# Binder variants against a Morganellaceae lipoprotein

The binder covers a mostly helical surface of a Morganellaceae lipoprotein, where aromatic and aliphatic side chains lie among charged ones. It is a 63-residue minibinder that lays two helices against this surface.

Target sequence: MNKKALYFIGAVIALSGCSYKNEFSGVDKSHCDTIYNEFKTSFDSADACIDENLSKLYNAGTNQELLEVIYHKCRKDLNTSNKAYLHSIYCKMAQDNNESYFTINESISAQTEYEYLNRIEQDTKHEILEKIMKYRSEK

Starting design and initial lead: MSRLERYERRLRTLAVEQGVRIVRAQPPGEREEPLRLVRVLIKVLFPDEVPPEDVPDLVDALV

The two are predicted to dock like this:
């Protein structure tokens, strides 16, 4: 069996199994809100993780060393938050455009998602570094 | 404006910028689908800021 035949079978099963048409006939609006709430919850958890580790570790290492430690320790919440936000966007696009969330996410989105998340990571590290510098200047 | 709201606005801006980069990365004859996705993206992310009738011209200006 070639890979194209397995891909087509998998795509058909995924469409049938997701009950996408049934959710359009019902209240599907809350689905995207659930993903957005995961973003908000993870954002708050990441923020708390950063503040807690900053207060515990503020006098150890250079600013850059502390940044890398904090980012690594809070990585799960940060990654969950940013992925959840991106997926909430995909959800709303699928809802408004009647397209499969799976199709949007898989086509060229893997490279797009990687680049988007990388830009957010750079912004987040900059913000954490500023927070470290401010906290240490107040000690 | 709350810290969450400011962060979310940054995420929205980055998402549109990434969509525009994808359009520009395509050969001119292969830009229709990426362009359509950027229009949908703006309608979803900035519904109160950009009237739907203005979205096509805005996207054309961005690319």
């Amino acid at each position: 069996m070639n890979k194209k035949a397995l891909y087509f079978i998998g795509a058909v099963i995924a469409l049938s199994g997701c009950s996408y048409k049934n959710e359009f006939s019902g209240v599907d609006k809350s689905h995207c809100d659930t993903i957005y709430n995961e973003f908000k919850t993870s954002f708050d958890s990441a923020d708390a993780c950063i503040d807690e580790n900053l207060s515990k570790l503020y006098n150890a290492g250079t600013n850059q060393e502390l940044l890398e430690v904090i980012y690594h320790k809070c990585r799960k919440d940060l990654n969950t938050s940013n992925k959840a936000y991106l997926h909430s966007i995909y959800c709303k696009m699928a809802q408004d455009n009647n397209e499969s969330y799976f199709t949007i996410n898989e086509s060229i989105s893997a490279q797009t998602e990687y680049e988007y998340l990388n830009r957010i990571e750079q912004d987040t590290k900059h913000e954490i570094l500023e927070k470290i510098m401010k906290y240490r200047s107040e000690k | 404006m709350s810290r969450l709201e400011r962060y979310e606005r940054r995420l929205r801006t980055l998402a549109v910028e990434q969509g525009v980069r994808i359009v520009r990365a395509q050969p001119p004859g292969e830009r229709e689908e990426p362009l359509r996705l950027v229009r949908v993206l703006i309608k979803v992310l900035f519904p109160d800021e950009v009237p739907p009738e203005d979205v096509p011209d805005l996207v054309d200006a961005l690319v």

Every structure here is computed, and every binding outcome is inferred from those models rather than measured.

Design 1. Changing isoleucine 22 to aspartate in the binder's first helix is predicted to make it bind better, and this design becomes the current lead. Both side chains rest against target Thr112, but aspartate adds a hydrogen bond to it, despite lying near the target's negative Glu115. Either that bond or the removal of a bulky hydrophobic group could account for the gain.

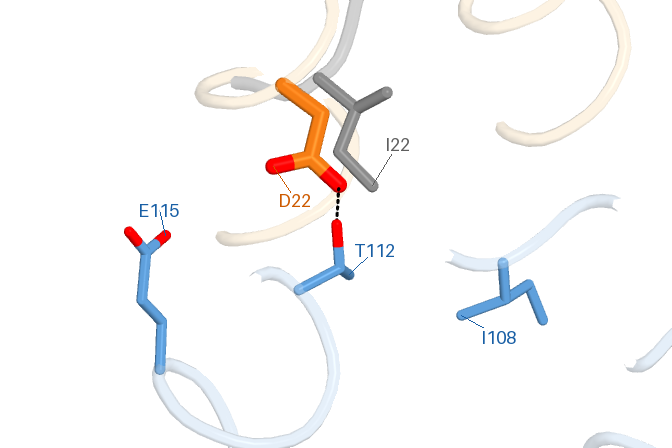
Isoleucine 22 to aspartate beside target Ile108, Thr112 and Glu115, with the old side chain gray, the new one orange and target residues blue. These views use one predicted model apiece and draw its polar contacts as dashes; the text counts only contacts that most of the models share.

Design 2. With the first-helix edit glutamate 8 to isoleucine, the binder is predicted to bind far worse. Glutamate touches target Tyr36 and Tyr85 and hydrogen-bonds to the former, which isoleucine's side chain cannot do. The variant has no reliable pose, so the need for a polar group is only an inference.

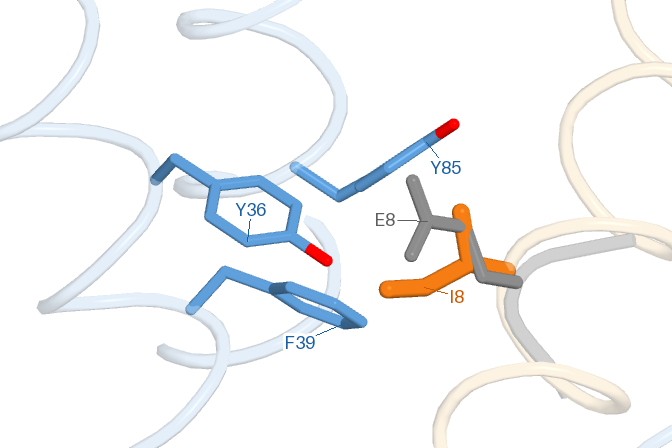
Glutamate 8 to isoleucine, overlaid on the earlier pose, with target Tyr36, Phe39 and Tyr85.

Design 3. Tyrosine 7 to lysine, also in the first helix, is predicted to bind better and is carried forward. Tyrosine lies against target Phe39 and Phe43 and hydrogen-bonds to Asn82. Lysine keeps the Phe43 contact, forms salt bridges with target Asp123 and Glu127, and hydrogen-bonds to Thr124. A flexible positive side chain appears to suit this acidic patch.

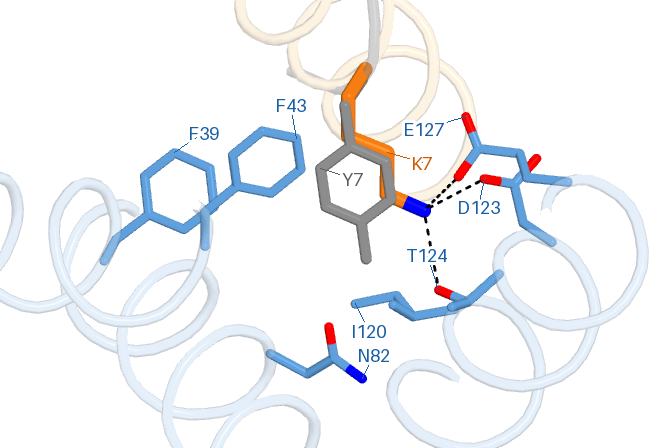
Tyrosine 7 to lysine among target Phe39, Phe43, Asn82, Asp123, Thr124 and Glu127.

Design 4. Trimming arginine 3 to alanine, early in the first helix, leaves predicted binding about the same, and the current lead stands. Arginine leans on target Phe43 and pairs with Asp47, whereas alanine only grazes Phe43. That salt bridge seems dispensable.

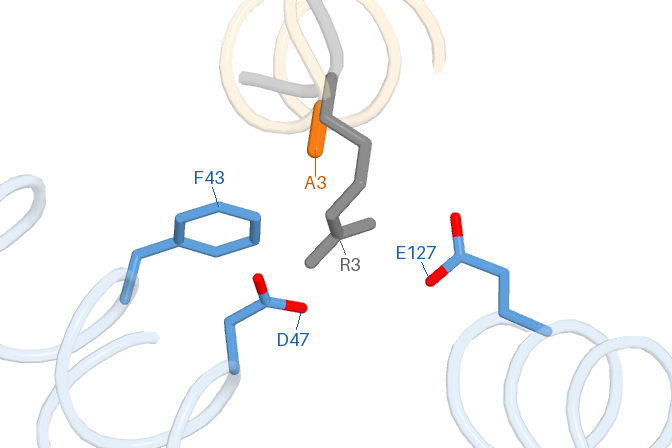
Arginine 3 to alanine near target Phe43, Asp47 and Glu127.

Design 5. Lysine 7 to arginine is predicted to bind about equally well, so lysine stays. Arginine reproduces the salt bridges to target Asp123 and Glu127 and the hydrogen bond to Thr124, suggesting that either long cation serves.

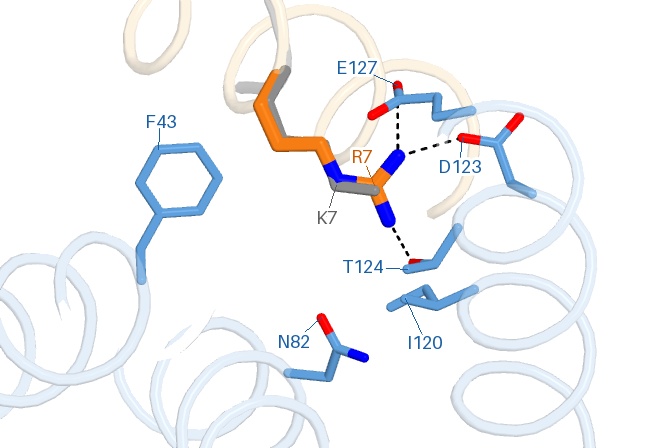
Lysine 7 to arginine with target Phe43, Asp123, Thr124 and Glu127.

Design 6. Shortening glutamate 8 to aspartate gives a design predicted to bind better, which becomes the current lead. Aspartate retains the hydrogen bond to target Tyr36, and the position gains both side-chain and backbone hydrogen bonds with Tyr85. One fewer methylene probably places the carboxylate more favorably.

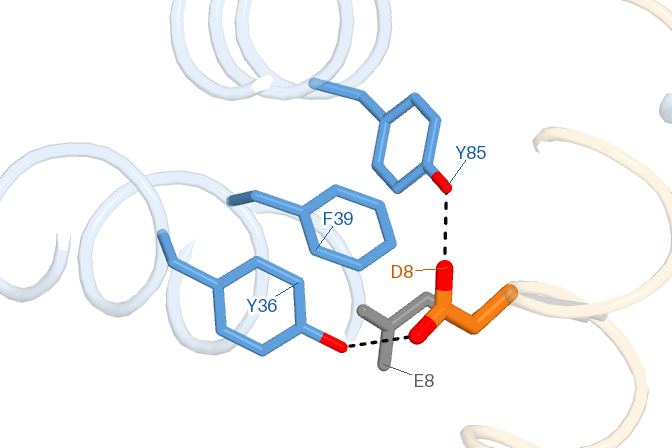
Glutamate 8 to aspartate beside target Tyr36, Phe39 and Tyr85.

Design 7. In the second helix, valine 40 to asparagine makes little difference to predicted binding and is not kept. Valine sits against target Met93 and Asn97, which asparagine scarcely reaches. Binder Leu37 gains contact with target Ile108, possibly offsetting the loss.

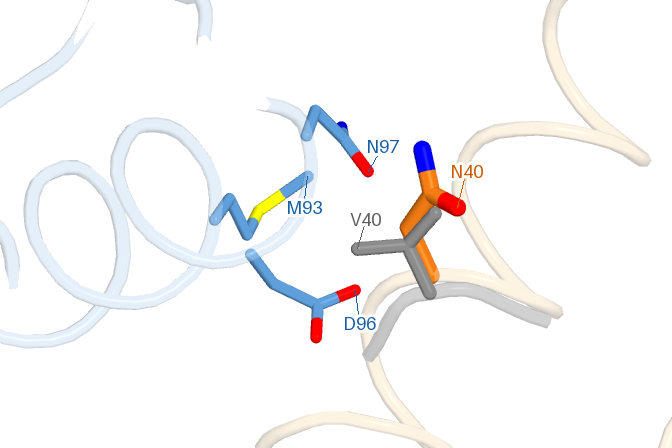
Valine 40 to asparagine near target Met93, Asp96 and Asn97.

Design 8. Leucine 37 to isoleucine, on the same helix, is predicted to bind much like the current lead, which is retained. The side chain trades target Met93 for Ile108, one hydrophobic partner for another. Binder Asp8 also loses its hydrogen bond to target Tyr36 without evident cost.

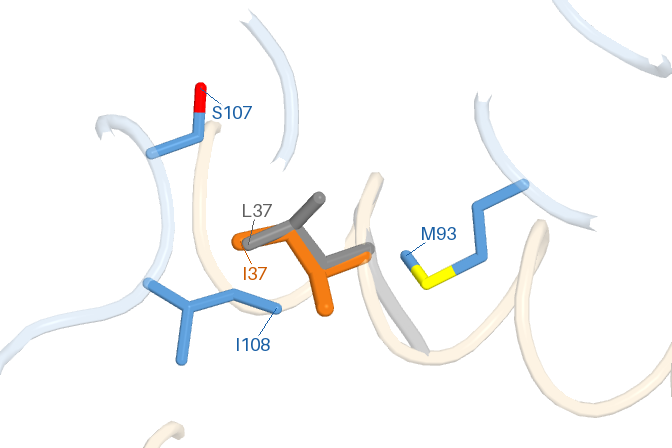
Leucine 37 to isoleucine with target Met93, Ser107 and Ile108.

Design 9. Changing lysine 7 to leucine yields a design predicted to bind far worse. No trustworthy pose emerges, but leucine cannot replace lysine's salt bridges to target Asp123 and Glu127 or its hydrogen bond to Thr124, which is a likely cause.

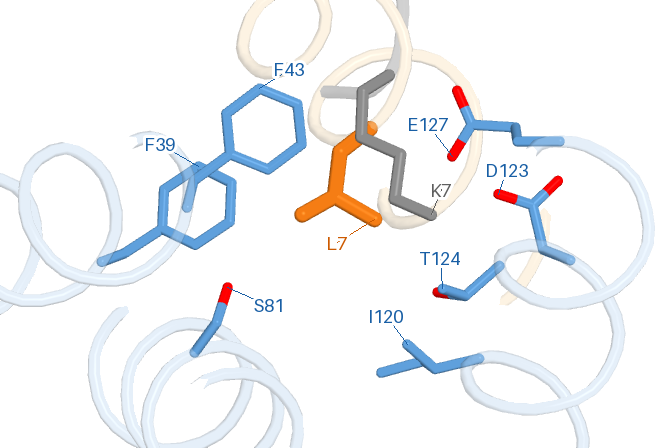
Lysine 7 to leucine, overlaid on the earlier pose, with target Phe43, Asp123, Thr124 and Glu127.

Design 10. Returning lysine 7 to tyrosine is predicted to make the binder bind worse. The ring contacts target Phe39 and Phe43, and its hydroxyl bonds to Asn82 and Thr124, but both salt bridges are gone. Those substitute contacts may explain why tyrosine costs less than leucine.

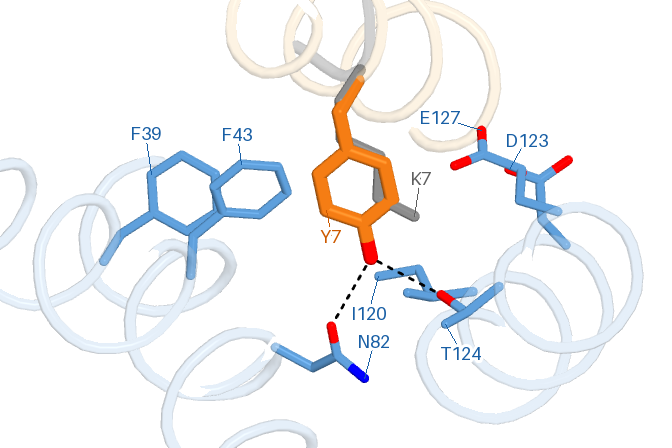
Lysine 7 to tyrosine among target Phe39, Phe43, Asn82, Asp123, Thr124 and Glu127.

Design 11. Leucine 14 to aspartate, midway along the first helix, is predicted to bind far worse. Leucine lies along target Arg119, while aspartate ends up near the target's Asp123 in a shifted pose. Charge repulsion and lost nonpolar contact are both plausible causes.

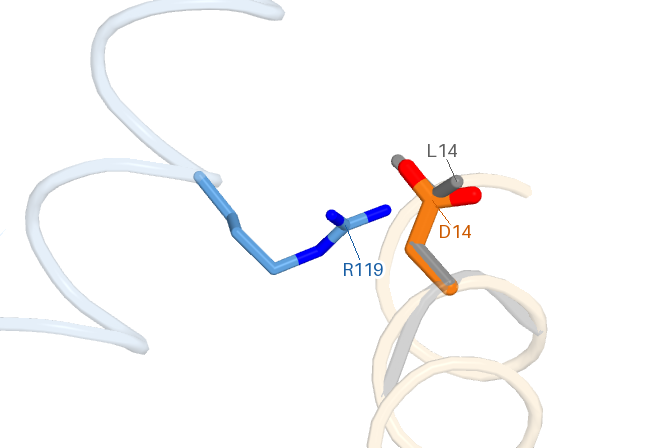
Leucine 14 to aspartate beside target Arg119, with the old binder overlaid on the new pose.

Design 12. After the first-helix edit leucine 4 to methionine, the design is predicted to bind worse. Both residues contact target Phe39, Lys40 and Phe43, so the local partners do not explain it. The binder does move, losing hydrogen bonds to target Tyr36, Thr112 and Tyr116, and perhaps branched leucine seats the helix better.

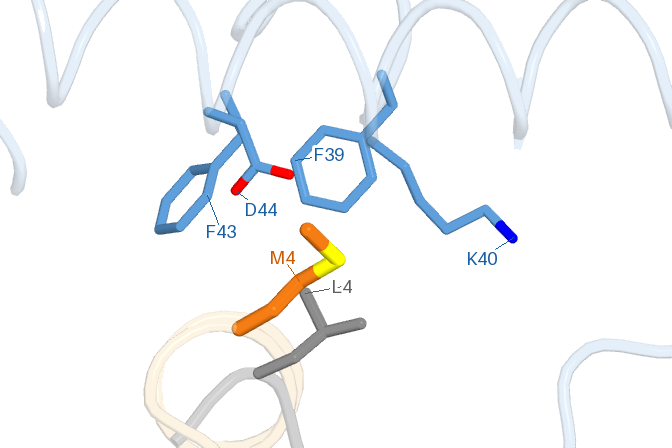
Leucine 4 to methionine near target Phe39, Lys40 and Phe43, with the old binder overlaid on the new pose.

Design 13. Enlarging valine 44 to phenylalanine in the second helix is predicted to make binding far worse. Valine fits against target Lys92, Met93 and Asp96. With phenylalanine the pose changes, and both this position and binder Leu37 lose Met93, suggesting that the ring is too bulky.

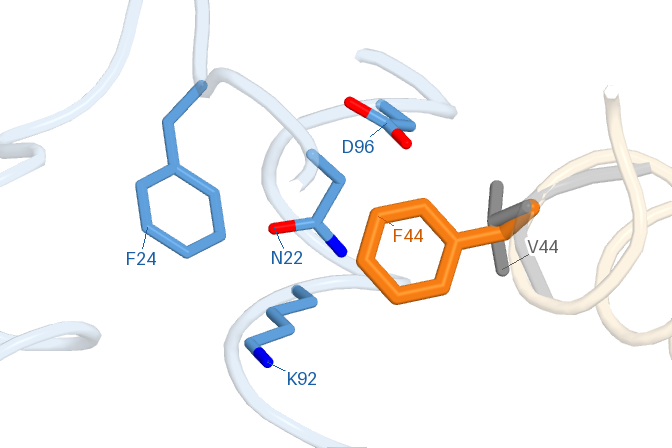
Valine 44 to phenylalanine near target Lys92 and Asp96, with the old binder overlaid on the new pose.

Design 14. Arginine 3 to histidine is predicted to bind far worse. Histidine still touches target Phe43, with a hydrogen bond replacing the salt bridge to Asp47. Since alanine is tolerated here, lost charge is an unlikely explanation. The cost may come from the accompanying change of pose, which breaks hydrogen bonds to target Thr112, Glu115 and Tyr116.

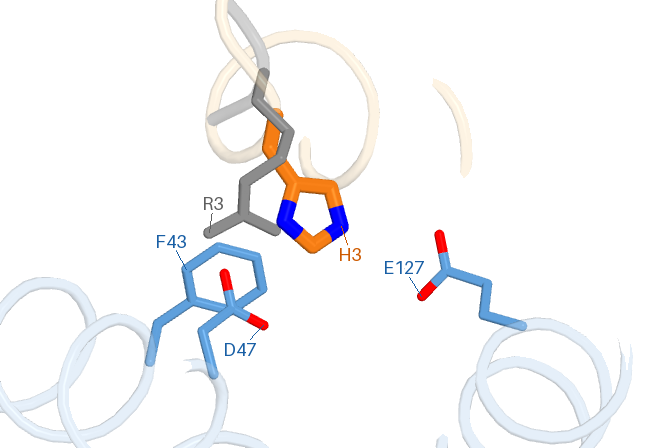
Arginine 3 to histidine near target Phe43, Asp47 and Glu127, with the old binder overlaid on the new pose.

Design 15. Late in the first helix, arginine 21 to tyrosine gives a design predicted to bind far worse. Arginine sits near the like-charged target Arg119, so removing its charge might seem helpful. The variant cannot be placed reliably, and the contacts do not explain the result.

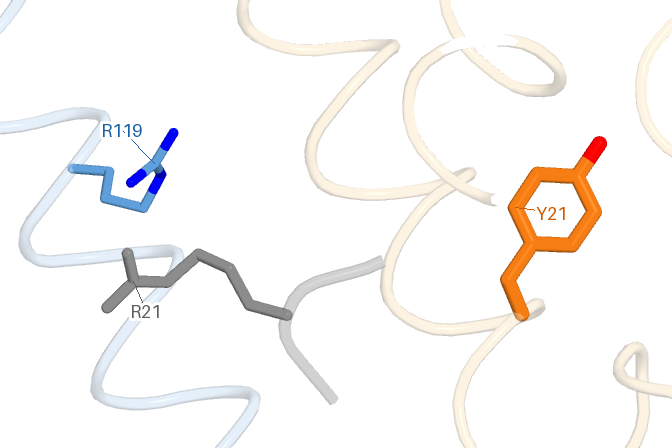
Arginine 21 to tyrosine, overlaid on the earlier pose, with target Arg119.

Design 16. Aspartate 22 to alanine leaves predicted binding essentially unchanged, and aspartate stays. Alanine only brushes target Thr112 and gives up the hydrogen bond, while also removing the charge near Glu115. The gain in design 1 may therefore owe more to losing isoleucine than to that bond.

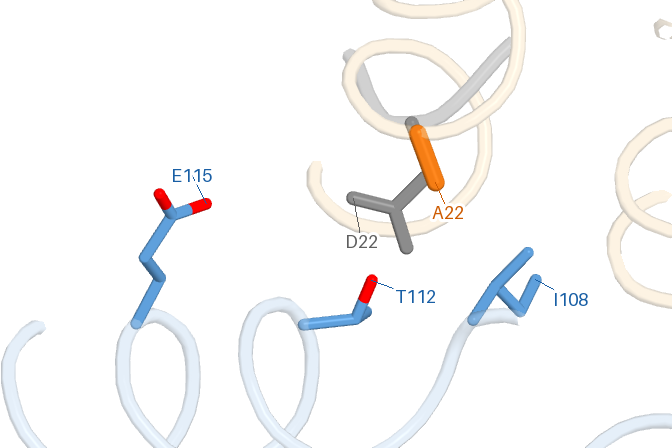
Aspartate 22 to alanine beside target Ile108, Thr112 and Glu115.

The best overall is design 6, which combines isoleucine 22 to aspartate, tyrosine 7 to lysine and glutamate 8 to aspartate. It is predicted to bind far better than the start, with a confidently modelled interface.

Final sequence: MSRLERKDRRLRTLAVEQGVRDVRAQPPGEREEPLRLVRVLIKVLFPDEVPPEDVPDLVDALV

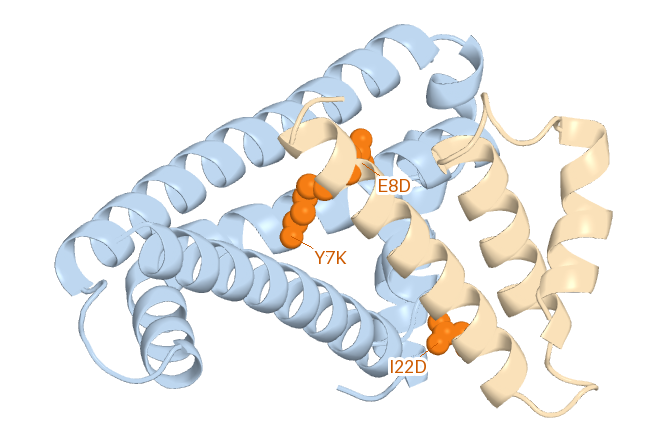
The final complex, with the target pale blue, the binder pale orange and side chains that differ from the start as orange spheres.

On the binder's first helix, the predictions favor lysine or arginine at position 7, facing target Asp123 and Glu127, and aspartate at 8, beside target Tyr36 and Tyr85. They also favor leucine at 4 and 14, arginine at 21, and a small residue such as aspartate or alanine at 22. Binder Arg10, Leu11, Glu17 and Gln18 make further modelled contacts, though no edit tests them.

On the second helix, the predictions favor modest aliphatic side chains around target Met93, particularly valine at binder position 44, with some latitude at 37 and 40. They argue against isoleucine at 8, leucine or tyrosine at 7, aspartate at 14, methionine at 4, and the aromatic rings tried at 3, 21 and 44.